# Minibinder design review: putative pterin-4-alpha-carbinolamine dehydratase

The target is a putative pterin-4-alpha-carbinolamine dehydratase from Micromonosporaceae.

Target sequence: MRALFGGRAKHDYLSDALTLLSGWTREGEQIRRTLVIDDTQHAALTERVKVVADALHLRPEISRRADRTQIRVGHGQEPLSEGEVLLAARIEDAYRAVTQS

Starting binder sequence: SLEERLEVARELLEIFDVAKVEGAKLKKKAKTENTKELVQIADKAEEEADAFKKRVENGEELSEEEAKEGIRGVFLALFAYIVLGAALAAQ

All structures and binding outcomes here come from computation, not measurement.

## Helices 2 and 3 against target Leu20 and Leu86

In round 1, for tyrosine in place of the binder's Arg72, the model expects binding to fall. Arg72, on helix 3, rests against target Leu20, whereas the variant cannot be placed reliably. A rigid ring may fit here less well than a flexible chain. The starting design remains the reference, the best design so far, on which each round builds.

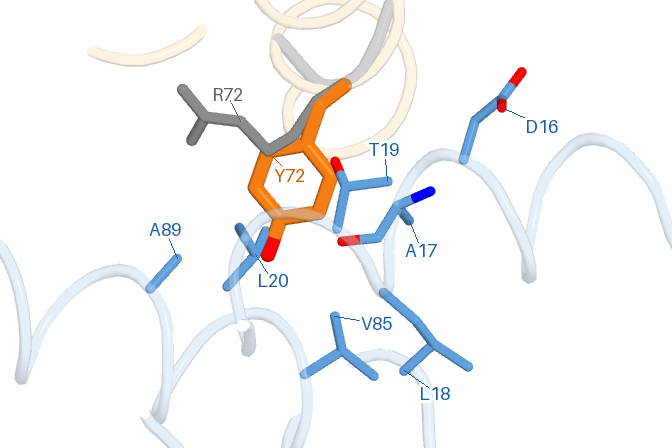
Tyrosine (orange) in place of Arg72 (gray), overlaid on the reference pose, with target residues including Ala17 and Leu20 in blue. In every panel, a dashed line is a polar contact in that particular model; the text follows the consensus of the predictions, so the two can differ.

Round 2 concerns aspartate in place of Ala80: predicted binding worsens. Ala80, on helix 3, grazes target Leu86, and the variant's position is uncertain. A charge beside that leucine is probably costly to bury.

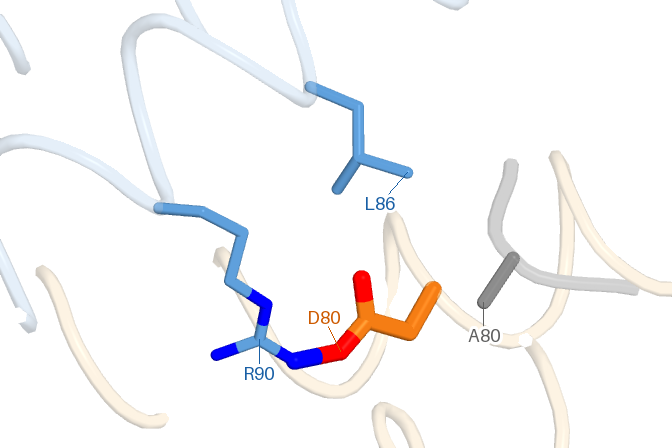
Aspartate in place of Ala80, with target Leu86 and Arg90.

In round 3, the form with tyrosine in place of Ala45 is predicted to perform far better than the reference. Alanine has no steady partner, while tyrosine reaches from helix 2 to target Leu86 and Arg90, plausibly covering their nonpolar carbons. Binder Ile41 also gains contact with target Arg90, though binder Leu38 loses target Ala55 and Leu56. Tyr45 is carried forward.

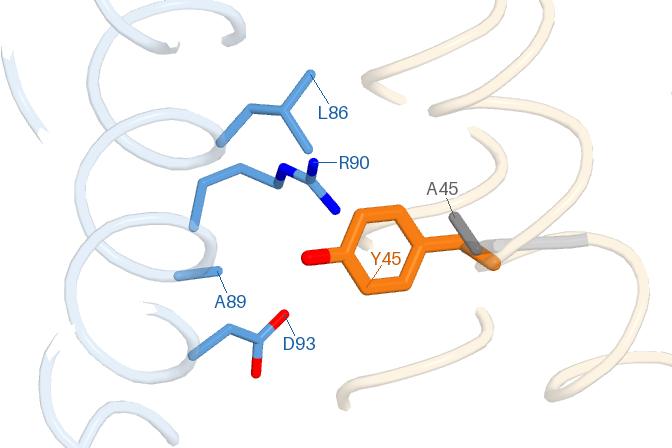
Tyrosine in place of Ala45, with target Leu86, Ala89, Arg90 and Asp93.

## Helix 1 and the surface around target Tyr13

For round 4's isoleucine in place of Arg5, arginine in place of Glu11, valine in place of Ile15 and arginine in place of Lys68, the model expects binding to fall sharply. No dependable pose emerges. Glu11 forms a salt bridge with target Arg8 and Ile15 contacts target Phe5, so charge repulsion and lost packing are both possible causes.

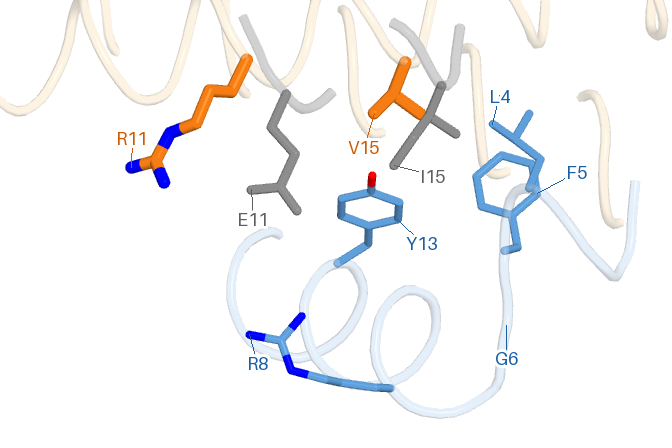
Valine in place of Ile15 and arginine in place of Glu11, with target Phe5 and Arg8.

Round 5 concerns leucine in place of Phe75: predicted binding holds. Leucine keeps the ring's contacts with target Tyr13, Asp16 and Ala17 but loses target Leu20, suggesting that aromaticity is dispensable here. The reference retains Phe75.

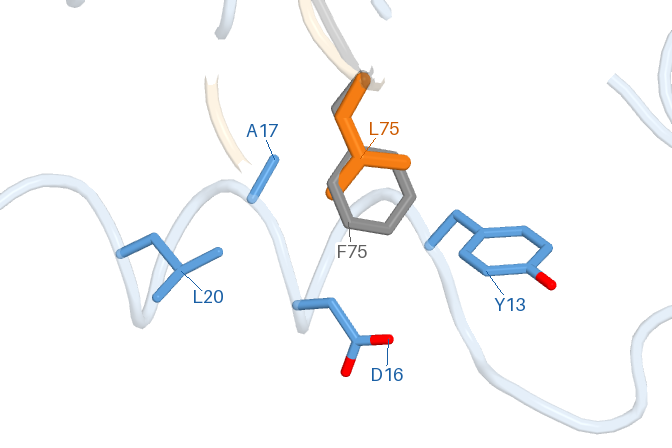
Leucine in place of Phe75, with target Tyr13, Asp16, Ala17 and Leu20.

Round 6's form, with glutamine in place of Glu11, leucine in place of Ile15, threonine in place of Asn34 and tryptophan in place of Leu76, is predicted to perform far worse than the reference. Its placement is unresolved. Tryptophan may crowd target Leu86 and Ala89, where Leu76 sits, but Asn34's hydrogen bonds to target Ala55 and His57 are also at stake.

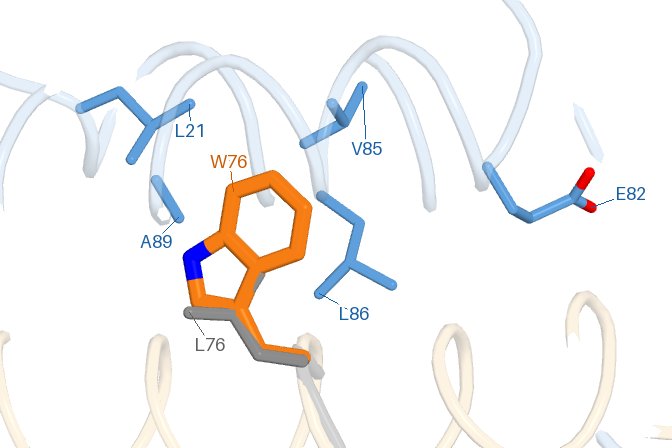
Tryptophan in place of Leu76, overlaid on the reference pose, with target Val85, Leu86 and Ala89.

For round 7's aspartate in place of Asn34, leucine in place of Phe75, proline in place of Ile82 and isoleucine in place of Val83, the model expects binding to fall steeply. Position 34 loses its hydrogen bonds, and position 82 trades target Phe5 and Glu82 for Met1. Proline may distort helix 3, though its effect is not isolated.

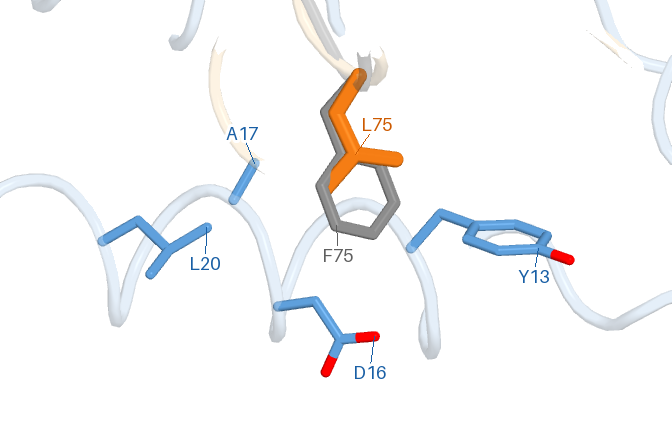
Leucine in place of Phe75, with target Tyr13, Asp16 and Ala17.

Round 8 combines aspartate in place of Arg5, glutamine in place of Glu11, isoleucine in place of Ala19 and histidine in place of Arg72: predicted binding worsens greatly. In the reference, Ala19 meets target Leu4 and Arg72 meets target Leu20. Without a trustworthy pose for the variant, the cause stays open.

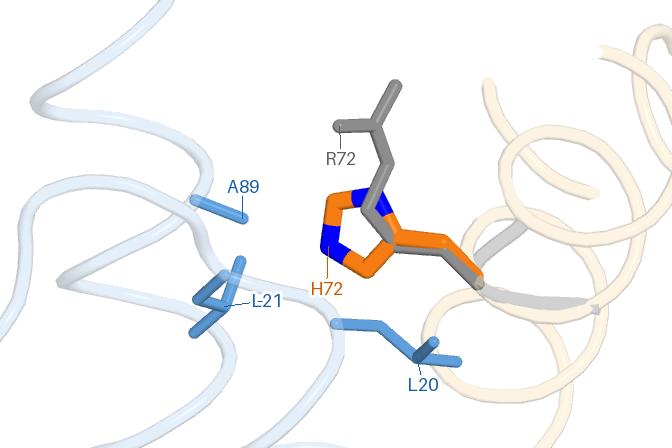
Histidine in place of Arg72, overlaid on the reference pose, with target Leu20, Leu21 and Ala89.

In round 9, the form with tyrosine in place of Val8 is predicted to outperform the reference. Valine makes no lasting contact from helix 1, while tyrosine lies against target Tyr13 and hydrogen-bonds to target Asp16. A ring tipped with a hydroxyl seems to suit this aromatic and acidic patch. Tyr8 joins the reference.

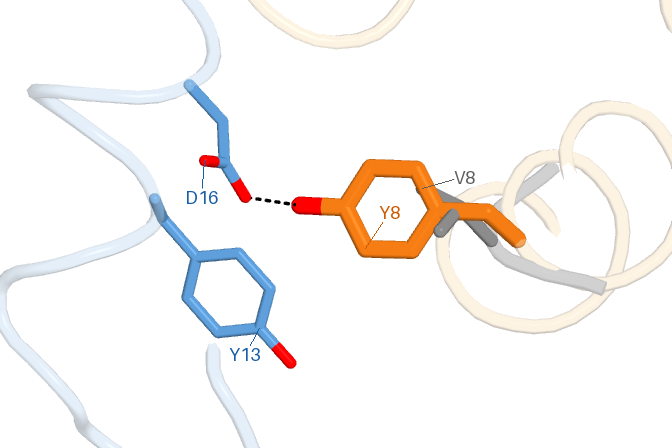
Tyrosine in place of Val8, with target Tyr13 and Asp16.

## The hydrophobic center and its edges

For round 10's arginine in place of Ala19, leucine in place of Ile71, leucine in place of Phe79 and arginine in place of Ile82, the model expects binding to fall. Arg82 forms a salt bridge with target Glu82 but gives up target Met1, Leu4 and Phe5. Position 19 also loses target Leu4, and position 79 loses target Phe5 and Ala17. The charge pair apparently cannot offset the disturbed packing.

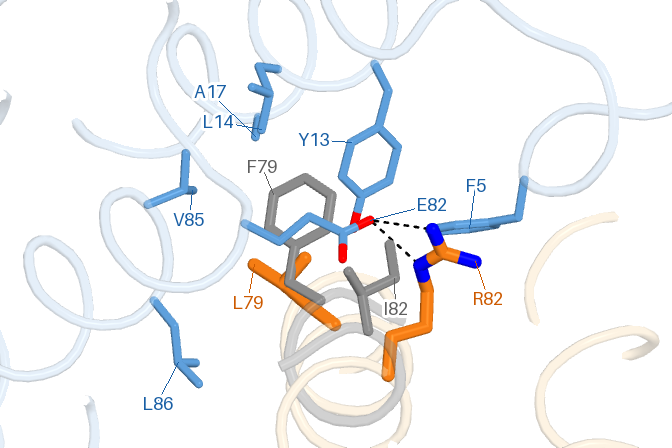
Leucine in place of Phe79 and arginine in place of Ile82, with target Phe5, Glu82 and Val85.

Round 11 concerns leucine in place of Arg5: predicted binding holds. Arginine only brushes target Leu20 and leucine has no steady partner, consistent with a peripheral position. The reference is unchanged.

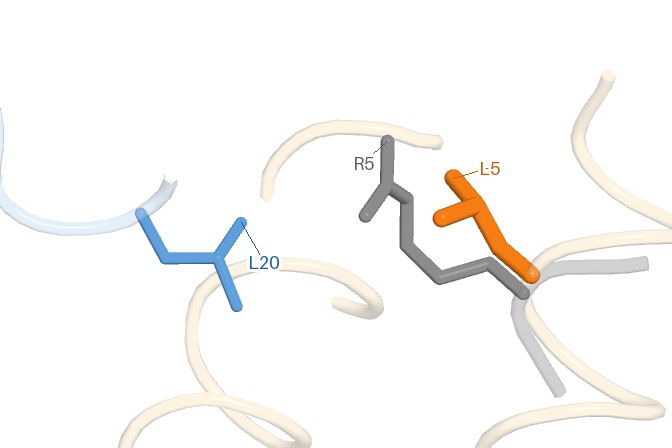
Leucine in place of Arg5, with target Leu20.

In round 12, the form with isoleucine in place of Phe79 is predicted to perform far worse than the reference. Isoleucine keeps target Glu82 and Val85 but exchanges target Phe5 and Ala17 for Tyr13 and Leu14. Binder Tyr8 and Leu12 both lose target Tyr13, so the shorter, branched side chain may unsettle neighboring packing too.

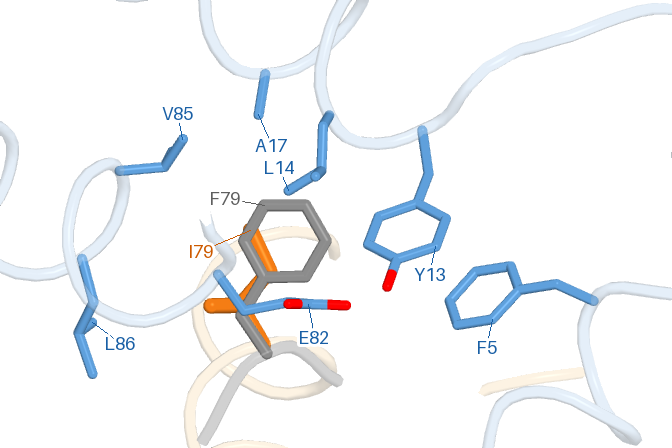
Isoleucine in place of Phe79, with target Phe5, Tyr13, Leu14 and Ala17.

For round 13's arginine in place of Glu11, glutamine in place of Ala19, glutamate in place of Asn34 and isoleucine in place of Leu78, the model expects binding to fall sharply. The binder shifts: position 19 leaves target Leu4, position 78 leaves target Phe5, and position 34 loses its hydrogen bonds. No single replacement can be blamed.

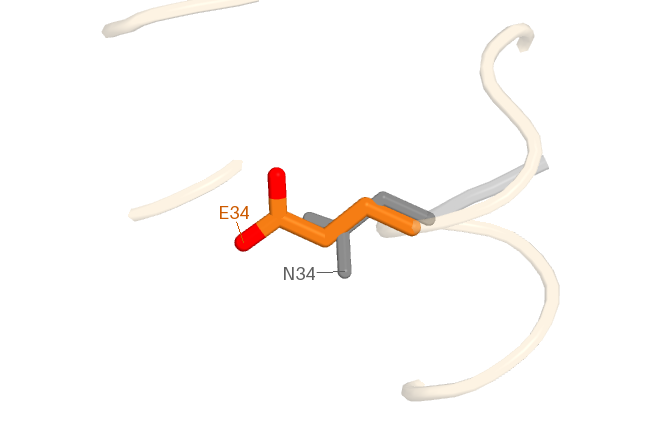
Glutamate in place of Asn34, with the reference overlaid on the new pose and no target residue near enough to draw.

Round 14 concerns alanine in place of Leu12: predicted binding worsens greatly. Leucine reaches target Tyr13 from helix 1, and alanine does not. Contacts with target Leu4, Leu20 and Ala55 also lapse elsewhere, suggesting that Leu12's bulk helps seat the whole binder.

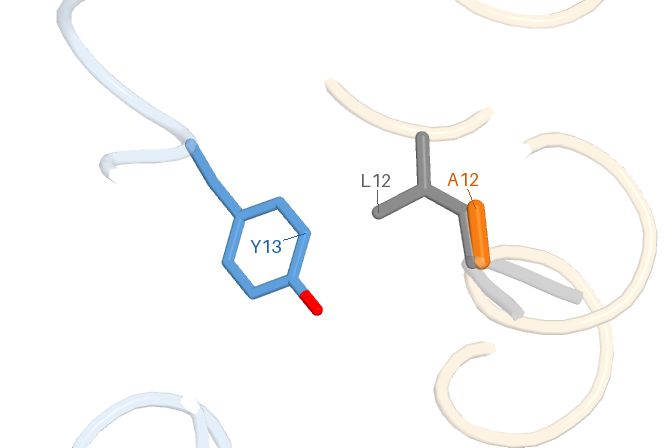
Alanine in place of Leu12, with target Tyr13.

In round 15, the form with isoleucine in place of Phe75 is predicted to perform on a par with the reference, which stays. Isoleucine only skims target Tyr13, Asp16 and Ala17, where the ring sits closely. Binder Phe79 and Leu38 pick up contacts that may compensate.

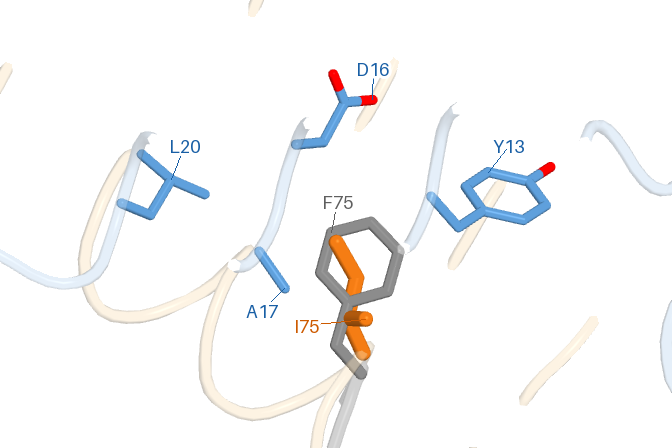
Isoleucine in place of Phe75, with target Tyr13, Asp16, Ala17 and Leu20.

## Helix 3 between target Leu21 and Glu82

For round 16's phenylalanine in place of Tyr8, leucine in place of Lys44, isoleucine in place of Lys68 and glycine in place of Arg72, the model expects binding to fall steeply. It finds no convincing arrangement. Phenylalanine lacks the hydroxyl for target Asp16, and glycine offers target Leu20 and Leu21 no side chain; either could contribute.

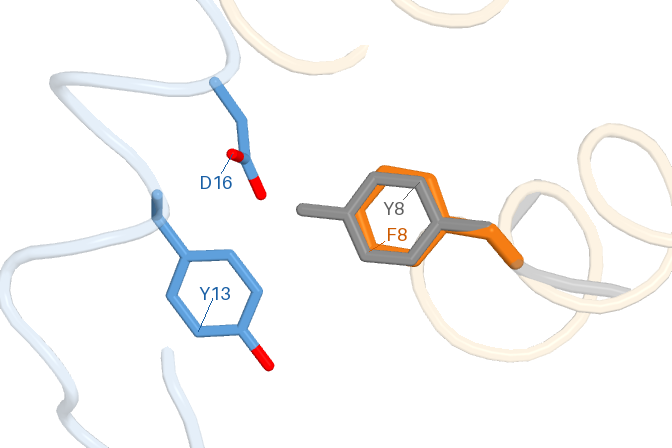
Phenylalanine in place of Tyr8, overlaid on the reference pose, with target Tyr13 and Asp16.

Round 17 combines leucine in place of Arg5, aspartate in place of Asn34, methionine in place of Arg72 and leucine in place of Phe75: predicted binding improves. Met72 keeps target Leu20 and Leu21 and adds target Ala17, while Asp34 touches target Ala55 without asparagine's hydrogen bonds. Each leucine is neutral alone in earlier rounds, so flexible, nonpolar methionine is a plausible but unproven contributor. All four enter the reference.

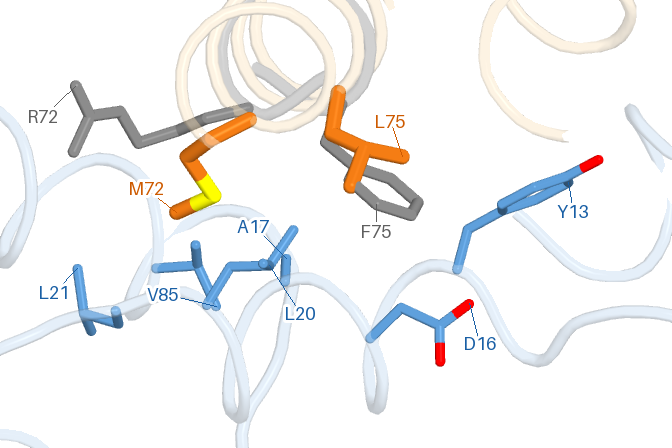
Leucine in place of Phe75 and methionine in place of Arg72, with target Tyr13, Ala17, Leu20 and Leu21.

In round 18, the form with serine in place of Leu76 is predicted to perform worse than the reference. Leucine nestles against target Leu86 and Ala89, which small, polar serine scarcely reaches, probably leaving that nonpolar surface poorly covered.

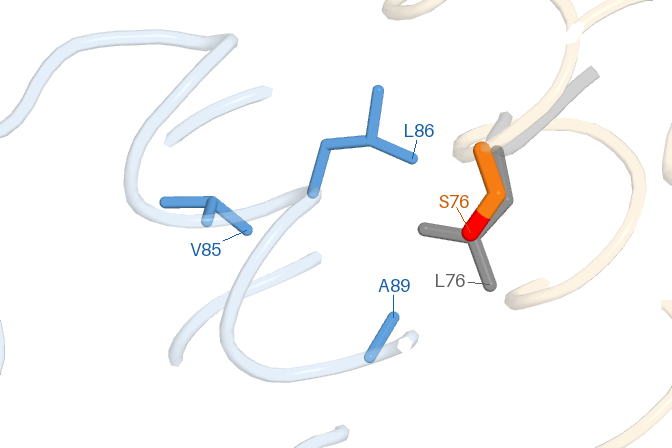
Serine in place of Leu76, with target Val85, Leu86 and Ala89.

For round 19's tryptophan in place of Phe79, the model expects binding to fall sharply. Tryptophan keeps most partners, exchanging target Leu86 for Phe5, but binder Ile15, Ile71 and Leu75 lose target Tyr13, Leu20 and Ala17, respectively. The larger ring may wedge the surfaces apart.

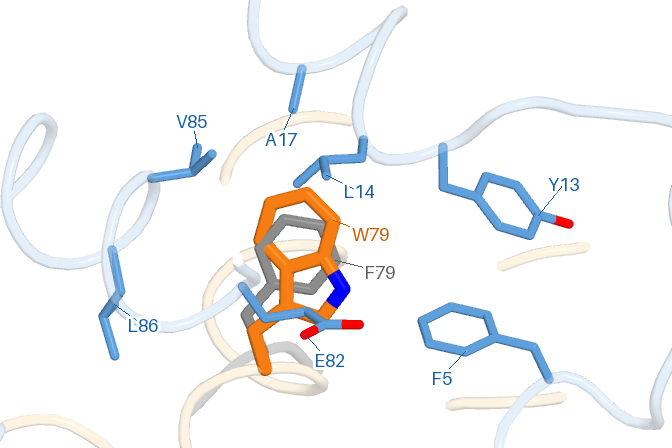
Tryptophan in place of Phe79, with target Phe5, Tyr13, Ala17 and Leu86.

## The whole interface

The best design is round 17's, predicted to bind far better than the start. It carries Leu5, Tyr8, Asp34, Tyr45, Met72 and Leu75.

Final binder sequence: SLEELLEYARELLEIFDVAKVEGAKLKKKAKTEDTKELVQIADKYEEEADAFKKRVENGEELSEEEAKEGIMGVLLALFAYIVLGAALAAQ

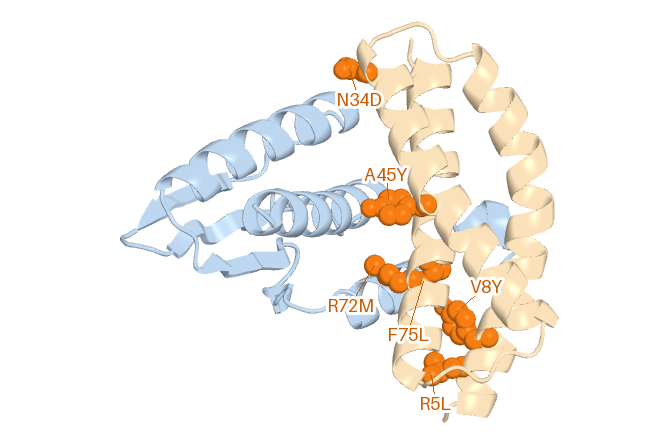
The final complex, with the target pale blue, the binder pale orange and side chains that differ from the start as orange spheres.

The predictions favor a nonpolar helix 3 flanked by two binder tyrosines. Tyr45 covers target Leu86 and Arg90 and, in the final model, hydrogen-bonds to target Asp93, while Tyr8 engages target Tyr13 and Asp16. Between them, the binder does best with phenylalanine at 79, leucine at 76 against target Leu86 and Ala89, and leucine at 12 against target Tyr13. Position 72 appears to suit a long, flexible side chain. Position 75 accepts phenylalanine, leucine or isoleucine, and position 5 accepts arginine or leucine.

The predictions disfavor shrinking binder Leu12 or Leu76, isoleucine or tryptophan at 79, tyrosine at 72 and aspartate at 80. Proline or glycine in helix 3, larger side chains at 19 and a positive charge facing target Arg8 also look risky, although that evidence comes only from combined replacements.